The target is a DUF2283 domain-containing protein from Thermoprotei, or possibly one domain of it. Its site combines β-strands bearing aromatic and aliphatic side chains with loops rich in acidic ones. The binder is a nanobody, numbered sequentially along its chain rather than by an antibody convention. All structures and effects on binding described here are computed, not measured.

Target sequence: MSDQENKKFNIYDLNNLWIEYDKQNDSLYIYFAPENVEAEESFLIGDDVIVAVKDDSLISITIMNFSKRIGVELC

Starting nanobody: QVQLVEYGGGSVQAGGYLRLSCVASGSTSNIISMGWYRQAPGKERELVASITINDRIEYADSVKGRFTISRDNAKNTVYLQMNSLKPEDTAVYYCAALVLGRGLVYYWGQGTQVTVSS

Predicted complex (target, then binder):
Amino acid sequence: MSDQENKKFNIYDLNNLWIEYDKQNDSLYIYFAPENVEAEESFLIGDDVIVAVKDDSLISITIMNFSKRIGVELC
Amino acid sequence: QVQLVEYGGGSVQAGGYLRLSCVASGSTSNIISMGWYRQAPGKERELVASITINDRIEYADSVKGRFTISRDNAKNTVYLQMNSLKPEDTAVYYCAALVLGRGLVYYWGQGTQVTVSS
Repeated sequence: MSDQENKKFNIYDLNNLWIEYDKQNDSLYIYFAPENVEAEESFLIGDDVIVAVKDDSLISITIMNFSKRIGVELC
Repeated sequence: QVQLVEYGGGSVQAGGYLRLSCVASGSTSNIISMGWYRQAPGKERELVASITINDRIEYADSVKGRFTISRDNAKNTVYLQMNSLKPEDTAVYYCAALVLGRGLVYYWGQGTQVTVSS
């Protein structure tokens, strides 16, 4: 078995959990870090999920095409 | 901040070819995708081709089989090989980069004119 199939990240700061929906880009941002923490590396999973990390710790997850993913059409 | 500079535009006759390139500079470590859009007079800007950091490629139906997007090993430069050019390909071609900062931001080049005469 490959560690790459089950890679785990530490959460950078779970006490700084914050969620924001970006209507213009139809994207959900899930943050585990304050605004002044910059990602060192970003990974695109499939077509629409971005995982951003710093020091092997997860700082954010971005879910693009969010309304389609959850099956909601906003009028 | 990301800056994008396009190269390689110009005028050709129908059936000809051109190769565009786009060089990204600045804070390029969080570029999620790069690509090419075009805008003809009186029309909306449309996607031509894009490539993601995990090498997923998308083409507009109107250019499939004629245009090819590629990039360099450093993933800071993208190329668009345009073969079998048609007059309807005439447009300003813009390089674009999708970057993750605090949220998602598109950066755009200044554009390069491509003119295909019949």

At the start, the binder's CDR1 meets the target's Ala39, Ser42, Leu44 and Ile50. CDR2 lies along the target's Phe43 to Asp47, while CDR3 reaches across a surface that includes its Tyr29, Tyr31, Ile50 and Met64. Each mutant is made from, and compared with, the running best, initially this design.

With T52A+R56K+L100F in place, the binder is predicted to underperform the running best by a wide margin. Previously, its Thr52 rested on the target's Leu44, its Arg56 paired with Asp47, and its Leu100 lay against Ile50. The mutant has no reliable pose, so the effects of a smaller side chain, a different cation and a bulky ring cannot be separated.

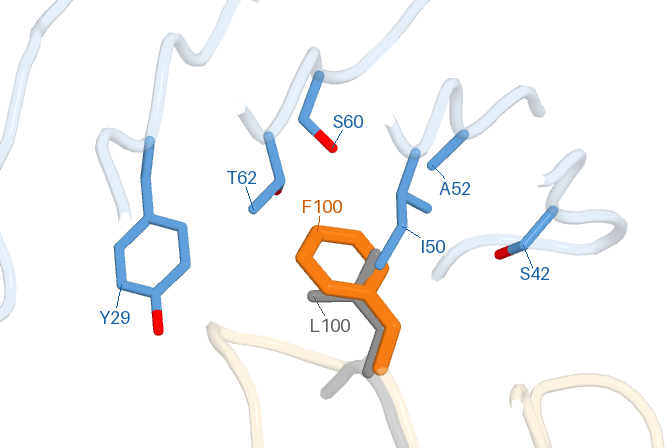
L100F is shown near the target's Tyr29, Ser42 and Ile50, with the old side chain gray, the new one orange and target residues blue. These views use one predicted model apiece and draw its polar contacts as dashes; only those that persist from model to model count as bonds in the text.

For T52V, predicted binding deteriorates. Valine resembles threonine in shape but has a methyl in place of the hydroxyl, and it only grazes the target's Leu44. The binder's Ile32 also leaves Leu44, and its Asn54 loses a hydrogen bond to that residue's backbone. The hydroxyl may help organize CDR2, even beside a hydrophobic partner.

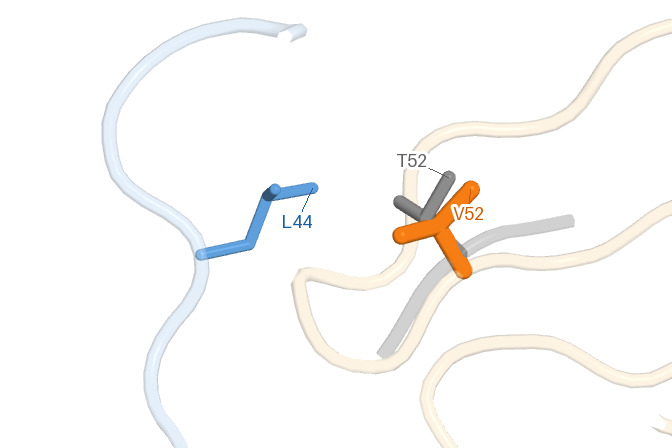
T52V is shown beside the target's Leu44.

In a word, the prediction for S29K+G101R+G103I is better. The binder's new Ile103 settles against the target's Tyr29, which glycine only brushed. Its Lys29 and Arg101 bring positive charge toward the target's Glu38, Glu40 and Glu41, although contact is light. Both ring packing and charge complementarity may contribute, and all three edits are carried forward.

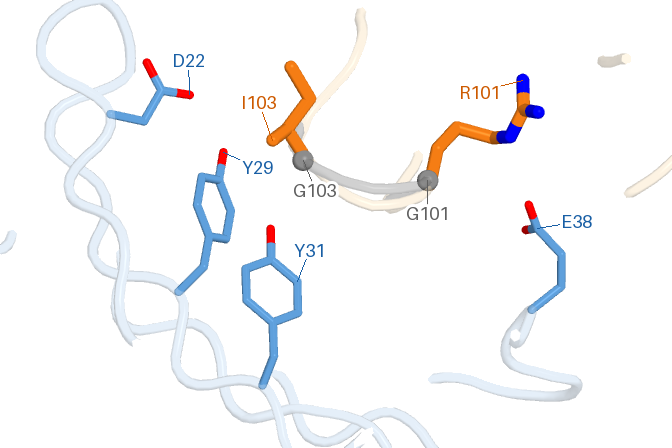
G103I and G101R are shown with the target's Tyr29, Tyr31 and Glu38.

Predicted affinity following T52I+I53F+R56Q turns out much lower. The binder's Ile52 still meets the target's Leu44, but Phe53 gives up the packing that isoleucine had with Phe43 and Leu44. Neutral Gln56 cannot sustain the salt bridge to the target's Asp47. Extra hydrophobic bulk apparently does not compensate for these losses.

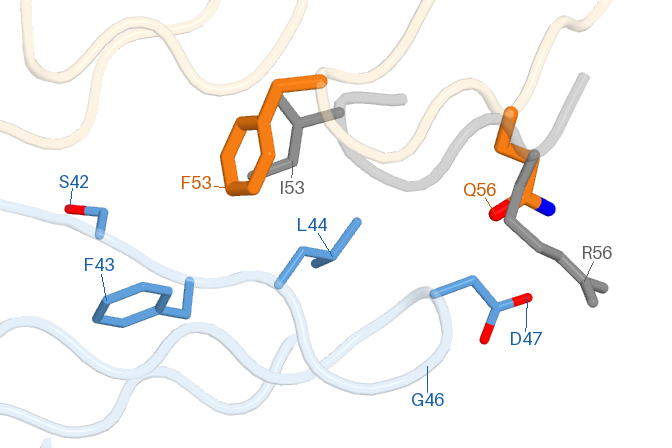
I53F and R56Q are shown with the target's Phe43, Leu44 and Asp47.

With I103P in place, the binder is expected to fall far behind the running best. Proline still lies on the target's Tyr29, but the binder's adjacent Arg102 loses its backbone hydrogen bond to the target's Tyr31. Proline restricts the backbone and lacks an amide hydrogen, so it may distort CDR3 while preserving its own contact.

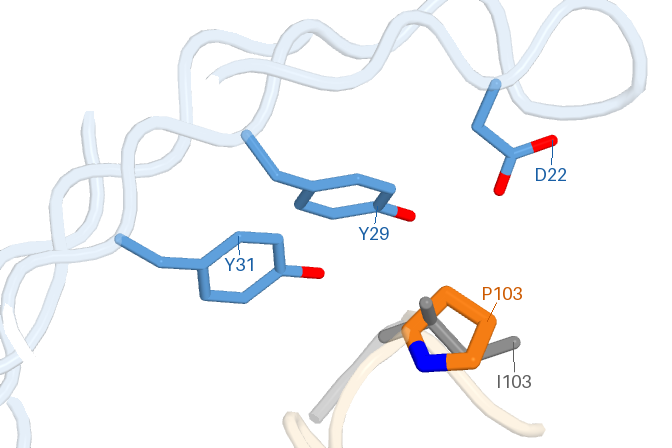
I103P is shown with the target's Tyr29 and Tyr31.

For L100M, predicted binding improves. Methionine keeps leucine's contact with the target's Ile50 and adds Tyr29, probably because its flexible, unbranched chain can reach both. The binder's Lys29 now packs against the target's Glu41 and pairs backbone to backbone with Ser42, while the binder's Asn30 releases Ser42. This mutant becomes the running best.

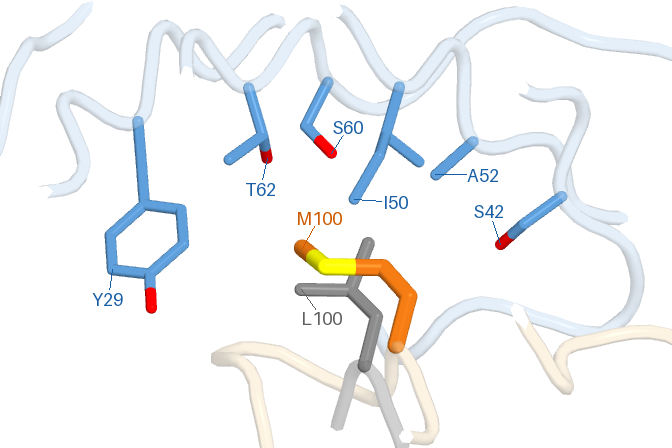
L100M is shown with the target's Tyr29, Ser42 and Ile50.

The forecast for R102F+L104N is far worse. In the running best, the binder's Arg102 forms a salt bridge with the target's Glu20 and hydrogen-bonds to Tyr31, while its Leu104 rests against Asn25 and Met64. The edits remove a charge facing an acid and put a polar amide beside a methionine. Either could explain why no dependable pose emerges.

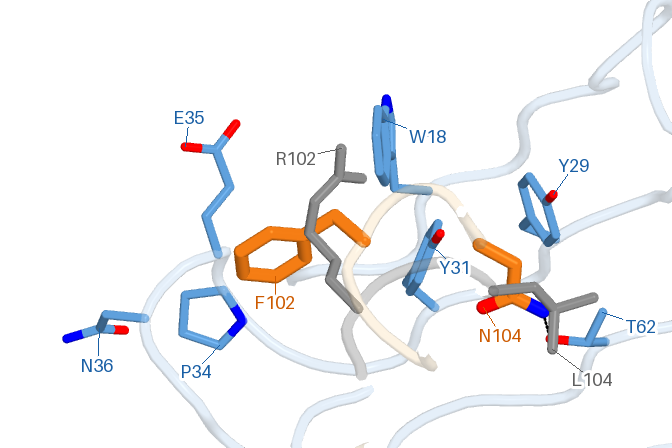
R102F and L104N are shown with the target's Trp18, Tyr29, Tyr31 and Glu35.

Computed affinity after N54D+R56N+L104N is much lower, and the binder's placement is again uncertain. Its Asn54 had hydrogen-bonded to the target's backbone at Leu44 and Gly46. Aspartate lacks the amide's donor group and adds negative charge near the target's Asp47, just as the binder's Arg56 is removed. That chemistry looks unfavorable, though the loss of the binder's Leu104 may also count.

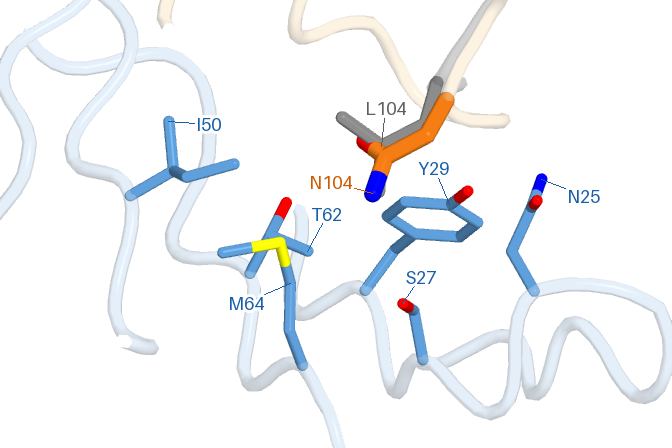
L104N is overlaid on the earlier design's pose, near the target's Asn25, Tyr29 and Met64.

Carrying K29Y+R101H+L104N, the binder is predicted to trail the running best badly. Its Lys29 had lain along the target's Glu41, and its Arg101 had formed a salt bridge with Glu38. Tyrosine and mostly neutral histidine offer these acids little charge. No convincing pose is found, as with the earlier mutants containing L104N, which makes that edit a suspect without isolating it.

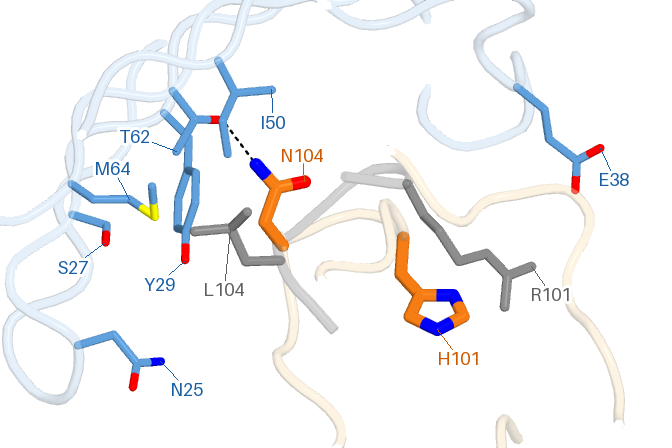
L104N and R101H are shown with the target's Tyr29, Glu38 and Met64.

For I32V, predicted binding stays about the same. The shorter valine keeps the target's Ile50 but no longer reaches Leu44, while the binder's Leu104 gains contact with Ile50. The gain may offset the loss. The running best retains isoleucine.

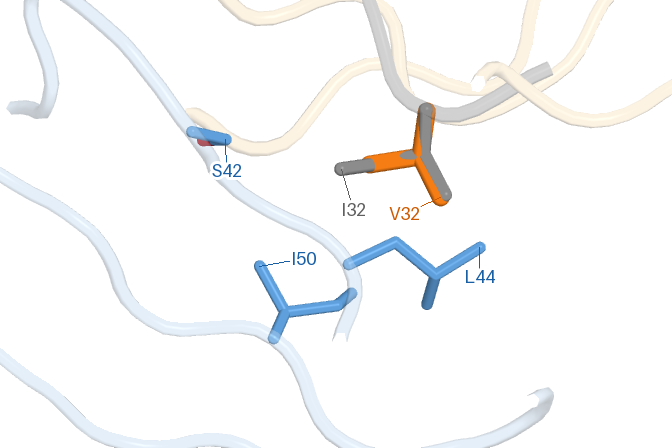
I32V is shown with the target's Ser42, Leu44 and Ile50.

The computed verdict on R101L+L104A is much worse. The binder's Leu101 finds no steady partner, whereas arginine engaged the target's Glu38 and the backbone of Ala39. Its Ala104 keeps a backbone hydrogen bond to the target's Tyr29 but loses Asn25 and Met64. That surviving bond appears insufficient when charge pairing and side-chain packing both disappear.

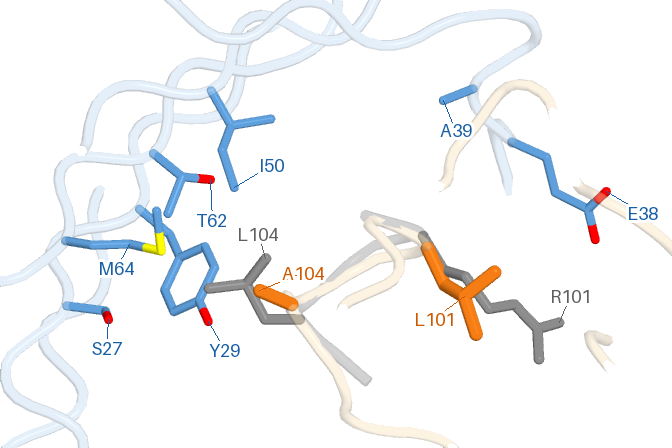
L104A and R101L are shown with the target's Tyr29, Glu38, Ala39 and Met64.

Modelled affinity following N30A+I53D turns out higher. The binder's Ala30 gives up asparagine's hydrogen bond to the target's Ala39 backbone. Its Asp53 loses the target's Phe43 but stays against Leu44 and hydrogen-bonds to that backbone, plausibly by accepting from an exposed strand amide. Elsewhere, the binder's Ile32 trades Leu44 for Ser42 and Met64, and its Met100 backbone bonds to Ser42. Both edits are kept, their separate contributions unknown.

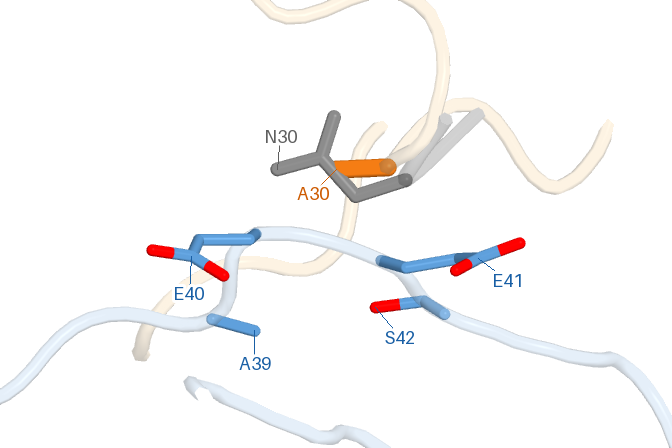
N30A is shown beside the target's Ala39, Glu40, Glu41 and Ser42.

With A30N+R101G in place, the binder is predicted to do far worse than the running best. Glycine removes the binder's salt bridge to the target's Glu38, asparagine returns to a position that alanine left only lightly engaged, and the pose becomes unresolved. Both residues were present in the starting design, so their effect probably depends on the edits made since.

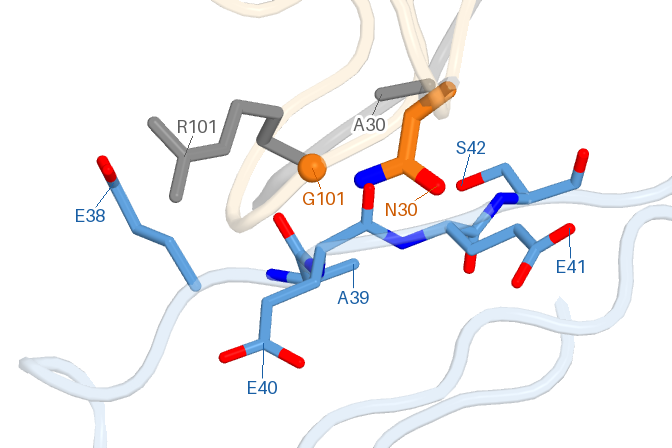
R101G and A30N are overlaid on the earlier design's pose, beside the target's Glu38 to Ser42.

For K29R+I32V+I103G, predicted binding deteriorates sharply. The binder's Arg29 gains a salt bridge with the target's Glu41, but Val32 falls short of Met64 and Gly103 scarcely meets Tyr29. The binder's Arg102 also loses its salt bridge to Glu20 and its backbone bond to Tyr31. A new ion pair in CDR1 seems unable to offset the disruption in CDR3.

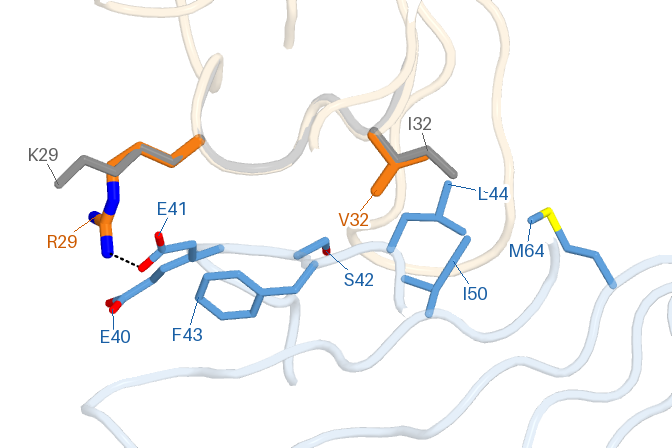
I32V and K29R are shown with the target's Glu40, Glu41, Ile50 and Met64.

The outlook computed for I31P is far worse. The binder's Ile31 only skims the target's Ser42, so direct contacts do not explain why the mutant lacks a credible pose. Proline may bend CDR1 out of the shape that positions the binder's Lys29 and Ile32.

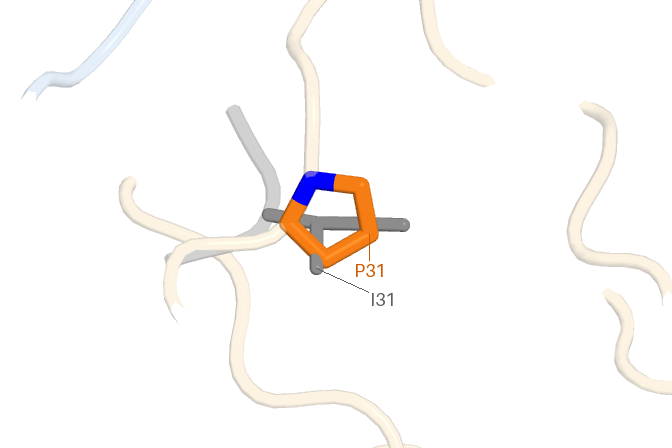
I31P is overlaid on the earlier design's pose, with no target residue close enough to be drawn.

Affinity following R101L+R102P is predicted to be much lower. The binder's Leu101 makes only glancing contact with the target's Glu38 and Ala39. Its Pro102 keeps a backbone hydrogen bond to the target's Tyr31 and touches Glu38, but cannot pair with Glu20. The loss of CDR3's salt bridges to this acidic surface is a likely cause.

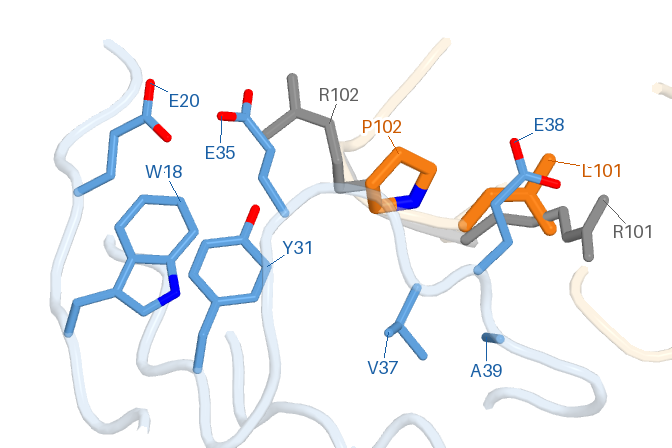
R102P and R101L are shown with the target's Glu20, Tyr31, Glu35 and Glu38.

With D53T+I103G in place, the binder is expected to underperform the running best severely. Its Thr53 loses aspartate's hydrogen bond to the target's Leu44 backbone and makes little contact there. Gly103 again withdraws from the target's Tyr29, and the binder's Arg102 shifts away from Glu20. Either loop could account for the decline.

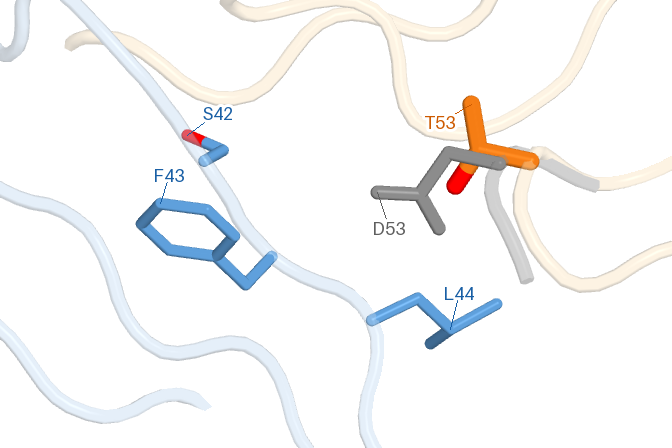
D53T is shown with the target's Ser42, Phe43 and Leu44.

For I103G alone, predicted binding drops steeply. Packing against the target's Tyr29 fades, and the binder's Arg102 exchanges its bonds with Glu20 and Tyr31 for ones to the backbone of Pro34 and Val37. The binder's Leu104 also loses its backbone bond to Asn25. Isoleucine probably both covers the ring and holds its neighbors in place, and its removal could by itself explain the earlier declines involving I103G.

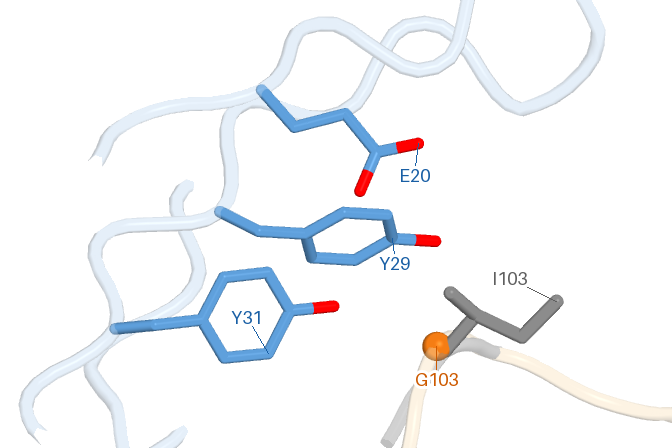
I103G is shown with the target's Glu20, Tyr29 and Tyr31.

The best design overall carries S29K+N30A+I53D+L100M+G101R+G103I. It is predicted to bind far better than the starting nanobody, and its modelled interface is well defined.

Final nanobody: QVQLVEYGGGSVQAGGYLRLSCVASGSTKAIISMGWYRQAPGKERELVASITDNDRIEYADSVKGRFTISRDNAKNTVYLQMNSLKPEDTAVYYCAALVMRRILVYYWGQGTQVTVSS

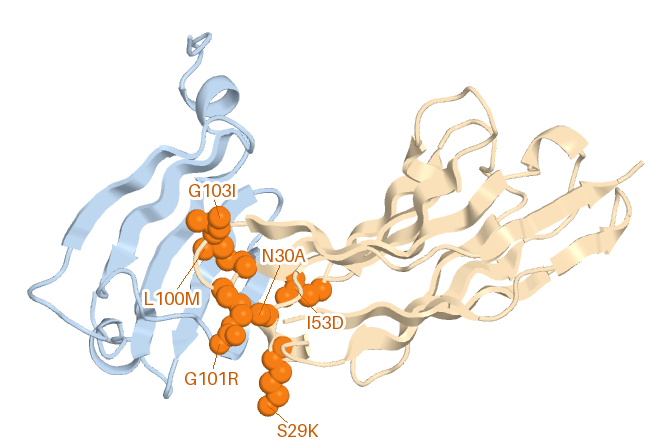
The whole final complex is shown with the target pale blue, the binder pale orange and the side chains that differ from the start as orange spheres.

The predictions favor aliphatic side chains over the target's Tyr29, Ile50 and Met64. On the binder, the clearest cases are flexible methionine at 100 and isoleucine at 103, each tested by a single edit. Leu104 and Ile32 complete this packing, with valine tolerated at 32 in an earlier design.

Around that core, they favor positive charge: the binder's Arg101 facing the target's Glu38, Arg102 facing Glu20, Arg56 facing Asp47, and Lys29 beside Glu41. Along the target's Leu44 and Gly46, they favor the binder's small polar Thr52, Asp53 and Asn54, the latter two bonding to the backbone, while alanine suffices at 30. Apart from Thr52, these preferences rest on combined edits and are less certain.

The predictions disfavor proline at binder positions 31 and 103, glycine at 103 and valine at 52. Mutants that remove the binder's contacting arginines, or replace its Leu104 with a small or polar residue, also fare consistently poorly.